The target is a bacterial 3-hydroxyacyl-CoA dehydrogenase C-terminal domain-containing protein.

Target sequence: MFGVADFQDIDRAAKGALRHPMGPFELMDLVGVDVAYLVRMAEYEQTGDEASKPHPVLAAKYATGDYGRKTGKGWYDYSE

Starting nanobody, numbered sequentially along the chain: EVQLVESGGGLVQAGGSLRLSCVASGINVGLAMLAWYRQPPGNERDWVATIALGLIEYADSVKGRFTVSRDNAKNTLYLQMNSLEPEDTATYYCWDMFRDIWGQGTLVTVSS

Co-folded model of the target and the binder:
Amino acid sequence: MFGVADFQDIDRAAKGALRHPMGPFELMDLVGVDVAYLVRMAEYEQTGDEASKPHPVLAAKYATGDYGRKTGKGWYDYSE
Amino acid sequence: EVQLVESGGGLVQAGGSLRLSCVASGINVGLAMLAWYRQPPGNERDWVATIALGLIEYADSVKGRFTVSRDNAKNTLYLQMNSLEPEDTATYYCWDMFRDIWGQGTLVTVSS
């Protein structure tokens, strides 16, 4: 499992292959990593679907408090 | 099981309007990161719009003409398309970005 190390490649594929203006991890940083985590937890609690559980890498990121642009750091660094 | 099902496509004259629906099951539309894409005949899928909670973004080619909305009670994502042009002809898909799940698509044909 290479979620943290691979997130940049996932974003490049979404932007390159699907021409999305922003990768899913960049979008999480814009919306908020806390929001992305809580959305998945709410759905998991509502549906019971194990596939909806936040990925352990996302849960670990949530625990850091680095929630994206609003905190200056998320998956990517926005401190400047 | 997560499923997305698009509907509402059809034939419409240029300048007309059409509303597409994406009915979801197994996910909460109000909490999901969802996008609309379109694939013109013989071409690649092109991004149309994205909704992620309070964030809504549109491709430049559709700004001012298309509006994304959702109805949480019906667990449905909508794409309202106004001022349609022949170049809007495509199969339209909804996409759950985080789950990487696509609907089967609904065809929109805009005649001149």

Nothing here was tested at the bench: every structure and every effect on binding is a model's prediction.

## Variant 1: L53P

Introducing L53P into the binder leaves its predicted affinity about the same. In CDR2, L53 rests against the target's V35 and V39. Proline meets target V31 instead, as does the binder's M33, so one hydrophobic contact may be standing in for another. The starting design remains the parent sequence, the best so far and the base for the next change.

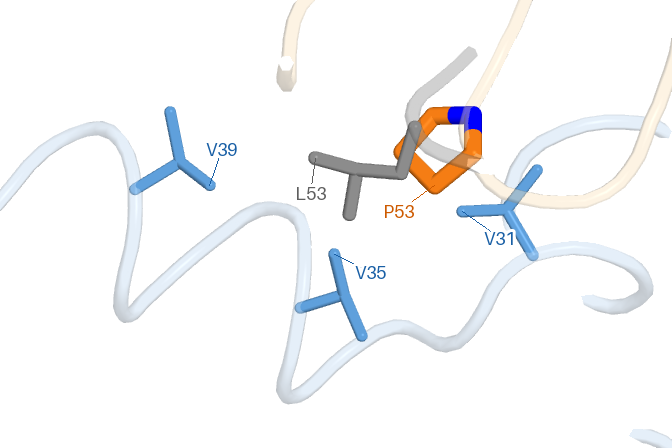
L53P near target V31, V35 and V39, with the old side chain in gray, the new one in orange and target residues in blue. In every panel, a dashed line is a polar contact in that particular model; the text follows the consensus of the predictions, so the two can differ.

## Variant 2: G30R and M97L

After G30R and M97L, the binder is predicted to bind more tightly. In CDR1, G30 has no lasting target contact, while arginine forms a salt bridge with the target's E43. In CDR3, leucine keeps methionine's contact with target P24 but gives up H20 and L27.

The binder also shifts: its R99 loses a salt bridge to E43, its N28 hydrogen-bonds to target S52, and its L31 backbone to target R40. Neither change can be credited alone, and both carry forward.

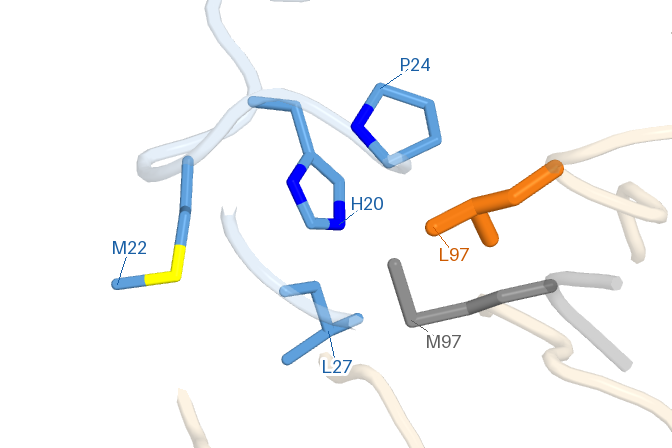
M97L beside target H20, M22, P24 and L27.

## Variant 3: D100W

For D100W, the prediction is much tighter binding than the parent sequence. The CDR3 aspartate makes no steady contact, whereas tryptophan lies against the target's M1, I10, A13, A14 and L18. This nonpolar patch offers little to a charged side chain, and covering it with a broad ring plausibly explains the gain. W100 stays.

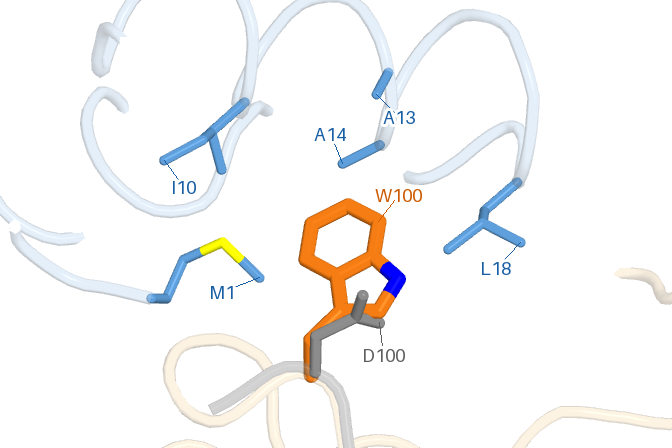
D100W with target M1, I10, A13, A14 and L18.

## Variant 4: F98W

The F98W variant is modelled to bind less strongly than the parent sequence. F98, in CDR3, nestles among the target's F2, P24, F25 and M28, and its backbone hydrogen-bonds to that of target M1. Tryptophan retains only F25 and M28, suggesting that the larger ring fits this site poorly. F98 is kept.

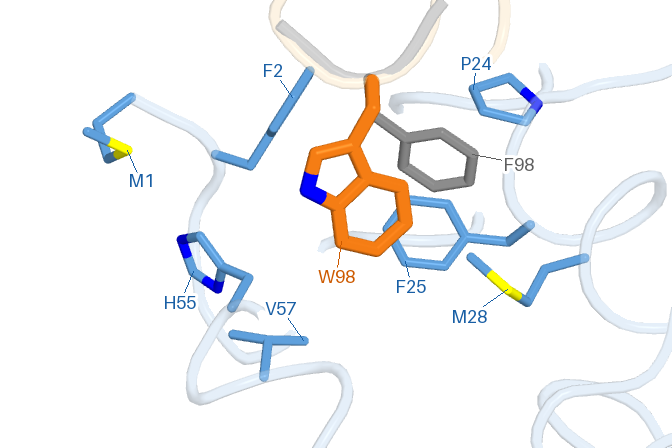
F98W among target M1, F2, P24, F25 and M28.

## Variant 5: T50S

The T50S variant is expected to bind less strongly. T50, in CDR2, both hydrogen-bonds to the target's H20 and presses against it. Serine preserves the bond but loses the packing, so threonine's extra methyl group appears to matter. The parent sequence keeps T50.

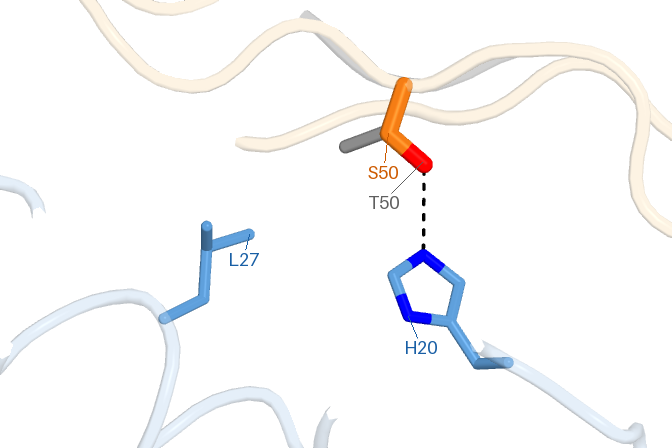
T50S beside target H20 and L27.

## Variant 6: L53I and F98I

Introducing L53I and F98I together lowers the predicted affinity. Binder position 53 trades the target's V31, V35 and A36 for V39. I98 only grazes target F2, P24 and M28, losing F25 and the backbone bond to M1. The binder's A52 also leaves target L27. Losing the aromatic ring is a plausible cause, though the pairing prevents a firm attribution. Both changes are dropped.

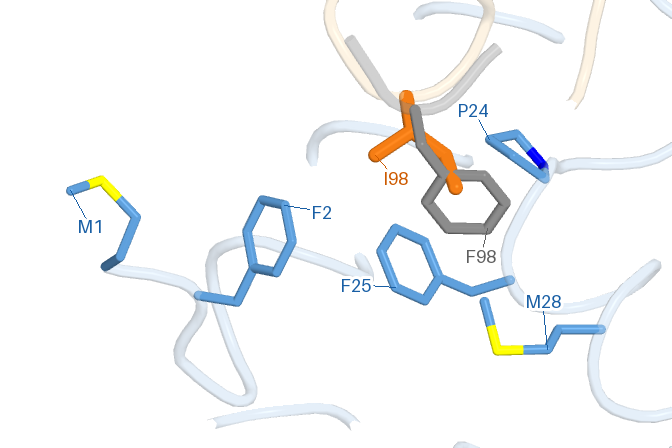
F98I with target M1, F2, P24, F25 and M28.

## Variant 7: N28P

After N28P, the binder is predicted to bind about as well as before. This CDR1 asparagine only brushes the target's E43 and S52 in the parent sequence, and proline is similarly loose against those and D49. There seems to be little here to lose. N28 remains.

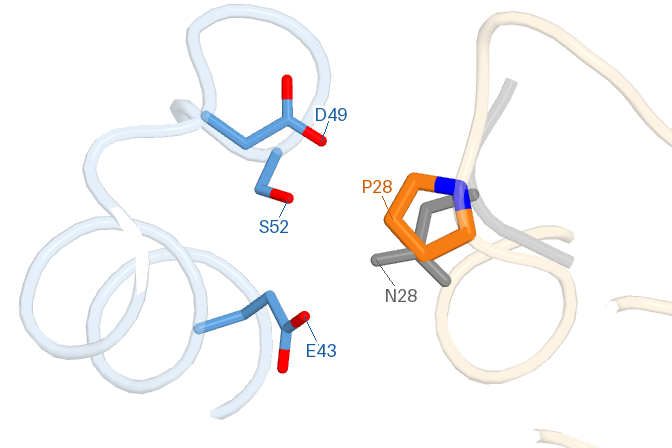
N28P near target E43, D49 and S52.

## Variant 8: W100S

For W100S, the prediction is far looser binding than the parent sequence. Small, polar serine holds none of tryptophan's contacts with the target's M1, I10, A13, A14 and L18. Since aspartate also fares much worse than tryptophan here, the benefit seems to come from covering the patch, beyond simply removing a charge. W100 is retained.

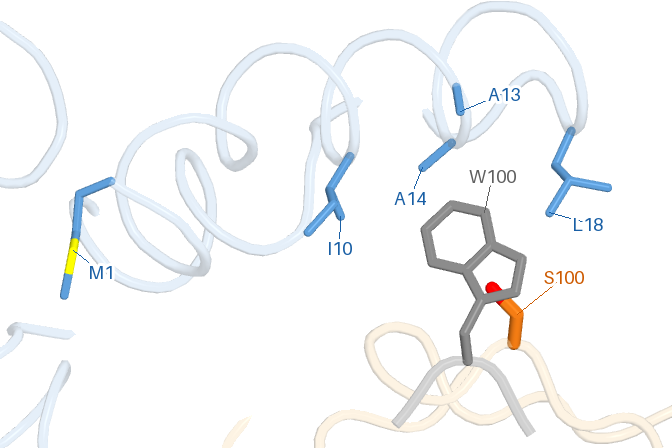
W100S with target M1, I10, A13, A14 and L18.

## Variant 9: E57F

The E57F variant is computed to bind more strongly than the parent sequence. The CDR2 glutamate has no stable partner on the target, but phenylalanine reaches its H20, P21 and L27. An aromatic face suits histidine and proline rings as well as leucine, and probably extends the buried surface. F57 joins the parent sequence.

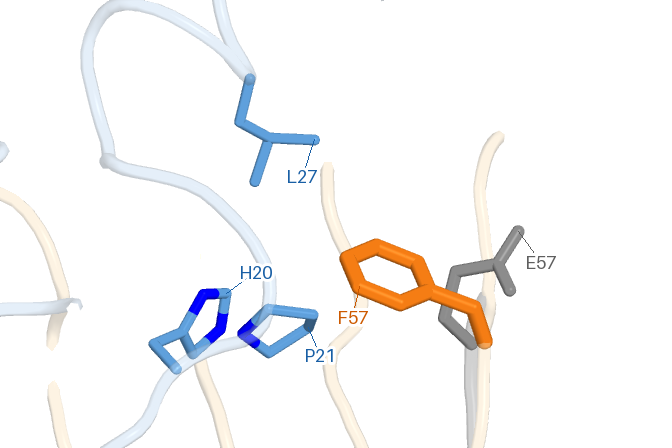
E57F against target H20, P21 and L27.

## Variant 10: T50S and F98Y

The variant with T50S and F98Y is predicted to bind much less strongly. Serine again keeps the hydrogen bond to the target's H20 without the packing. Tyrosine holds target F25 but loses F2, P24 and M28, perhaps because its hydroxyl is awkward in nonpolar surroundings. The binder's L53 and W100 also lose target V39 and M1, respectively.

T50S alone carries a smaller predicted penalty in an earlier parent sequence, hinting that F98Y adds to it. Neither is kept.

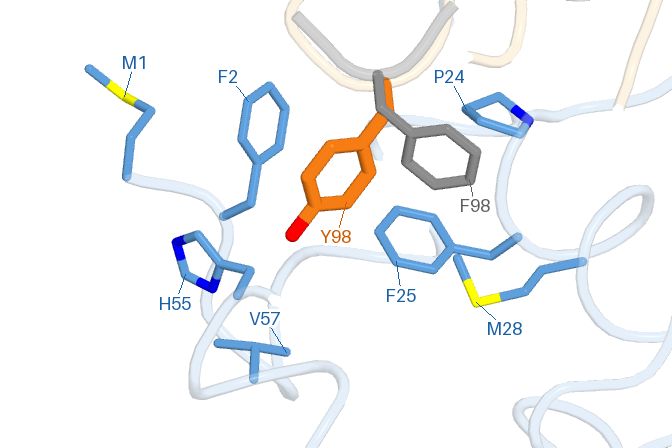
F98Y among target M1, F2, P24, F25 and M28.

## Variant 11: A32Y

Introducing A32Y into the binder lowers its expected affinity. A32, in CDR1, just skims the target's R40, and tyrosine finds no steady contact. Elsewhere, the binder's L53 loses target V39 and its W100 loses target I10. The added bulk may disturb the fit, though the contacts do not show how. Alanine stays.

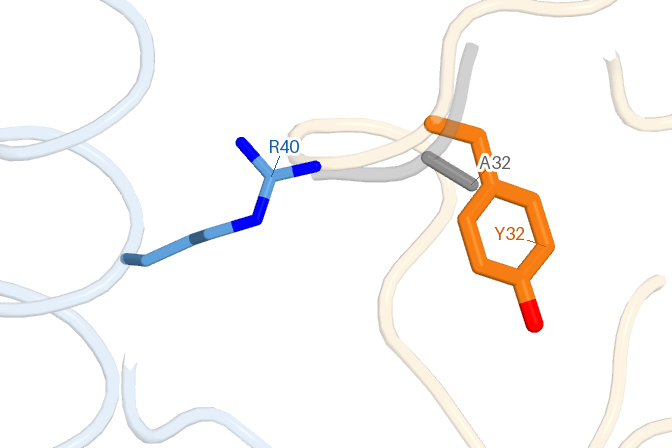
A32Y near target R40.

## Variant 12: N28S and L97S

After N28S and L97S, the binder is modelled to bind far more loosely. S28 stays at the fringe, grazing the target's E43. S97 still touches target P24, as leucine does, while the binder's L53 loses target V39. These modest differences do not explain so large a drop. Given that position 28 tolerates proline, lost hydrophobic bulk at 97 is the likelier cause, but it is not tested alone. Both changes are discarded.

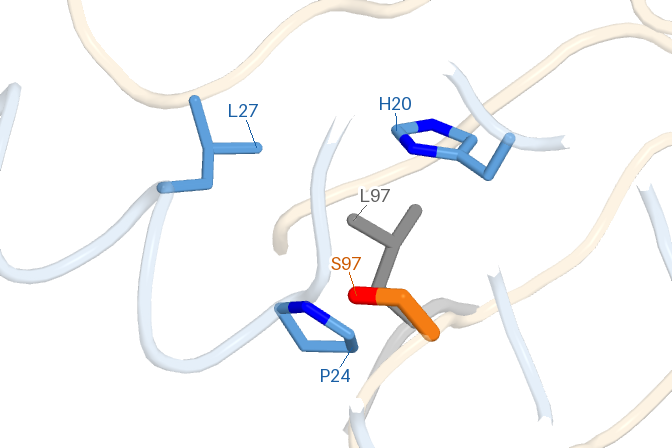
L97S with target H20, P24 and L27.

## Variant 13: M33F

For M33F, the prediction is tighter binding than the parent sequence. In CDR1, methionine contacts the target's L27, and phenylalanine spans both L27 and M28. The binder's F98 also regains its backbone hydrogen bond to target M1. A broader, stiffer side chain may fill this hydrophobic space better and steady CDR3. F33 carries forward.

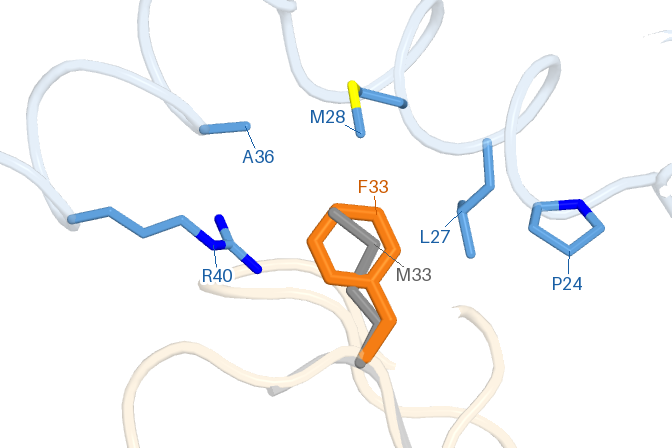
M33F beside target P24, L27, M28, A36 and R40.

## Variant 14: L53I

The L53I variant is modelled to bind about as strongly as the parent sequence. Leucine touches the target's V31, V35, A36 and V39. Isoleucine holds only V35, but the binder's F33 picks up V31, possibly compensating. This tolerance points toward F98I as the trouble in variant 6, although that parent sequence was different. L53 stays.

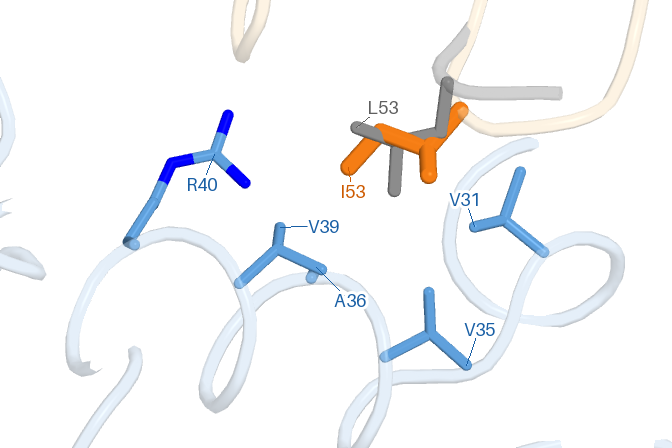
L53I with target V31, V35, A36, V39 and R40.

## Variant 15: F98W

The F98W variant, now made alongside F33 and F57, is expected to bind less strongly. As before, tryptophan keeps the target's F25 and M28 but loses F2, P24 and the backbone bond to M1. The repeat suggests that the preference for phenylalanine belongs to the site itself. F98 remains.

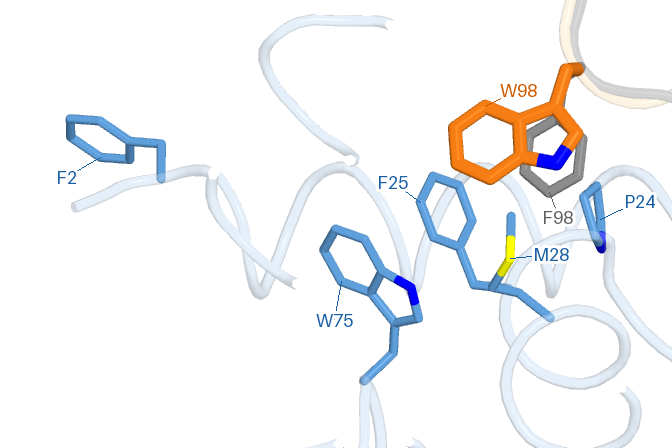
F98W among target F2, P24, F25, M28 and W75.

## Variant 16: W95I and L97M

Introducing W95I and L97M into CDR3 sharply lowers the predicted affinity. Isoleucine still meets the target's L18, though with a smaller surface than tryptophan, and methionine contacts target H20 in place of P24. The binder's W47 gains a hydrogen bond to H20, but its N28 and L31 lose theirs to target S52 and R40, and its F57 loses target P21. The disruption is widespread and cannot be assigned to either change. Neither is adopted.

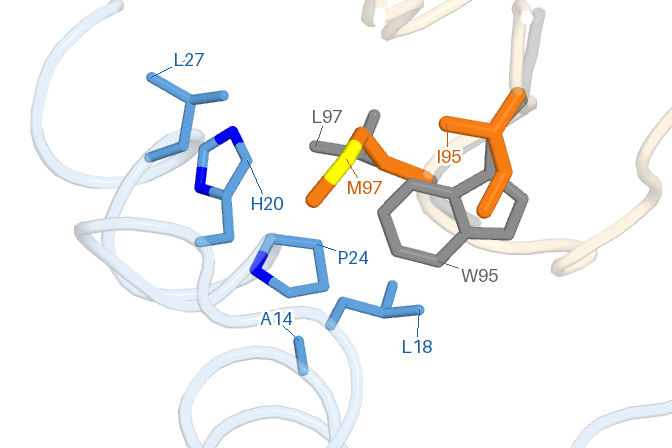
W95I and L97M with target A14, L18, H20, P24 and L27.

## What this target wants

The best design overall is variant 13, which carries G30R, M33F, E57F, M97L and D100W and is predicted to bind far better than the start.

Final sequence: EVQLVESGGGLVQAGGSLRLSCVASGINVRLAFLAWYRQPPGNERDWVATIALGLIFYADSVKGRFTVSRDNAKNTLYLQMNSLEPEDTATYYCWDLFRWIWGQGTLVTVSS

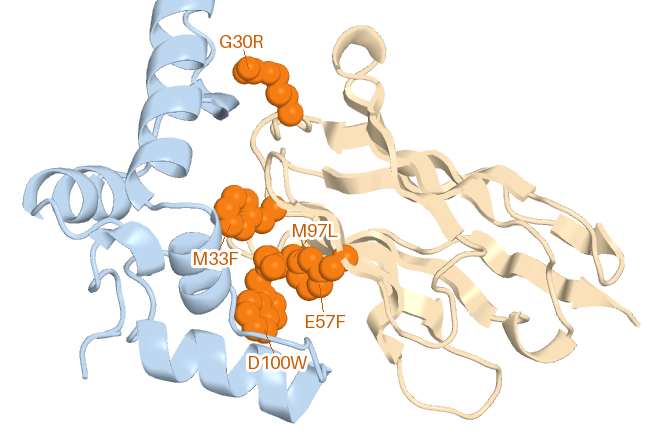
The final complex, with the target in pale blue, the binder in pale orange and side chains that differ from the start as orange spheres.

The predictions favor well-fitted aromatic side chains on the target's nonpolar surfaces. Binder W100 matters most clearly, covering the target's M1, I10, A13, A14 and L18. Binder F57 lies over target H20, P21 and L27, and binder F33 over L27 and M28. At binder position 98, phenylalanine suits the target's F2, P24, F25 and M28 better than tryptophan, and variants with tyrosine or isoleucine there also fall behind.

Around these, the predictions favor threonine at binder position 50, for bonding and packing with target H20. They also support keeping binder R30 opposite target E43, L97 against P24 and W95 against L18, though that evidence comes from paired changes. The framework's contacts with target L18 through P21, including salt bridges from binder E44 and D46 to R19, appear in both the starting and final designs but are untested.

Binder position 53 accepts leucine, isoleucine or proline, and position 28 accepts proline. The predictions argue against small polar residues at 100, serine at 50, a bulky tyrosine at 32, and replacing F98.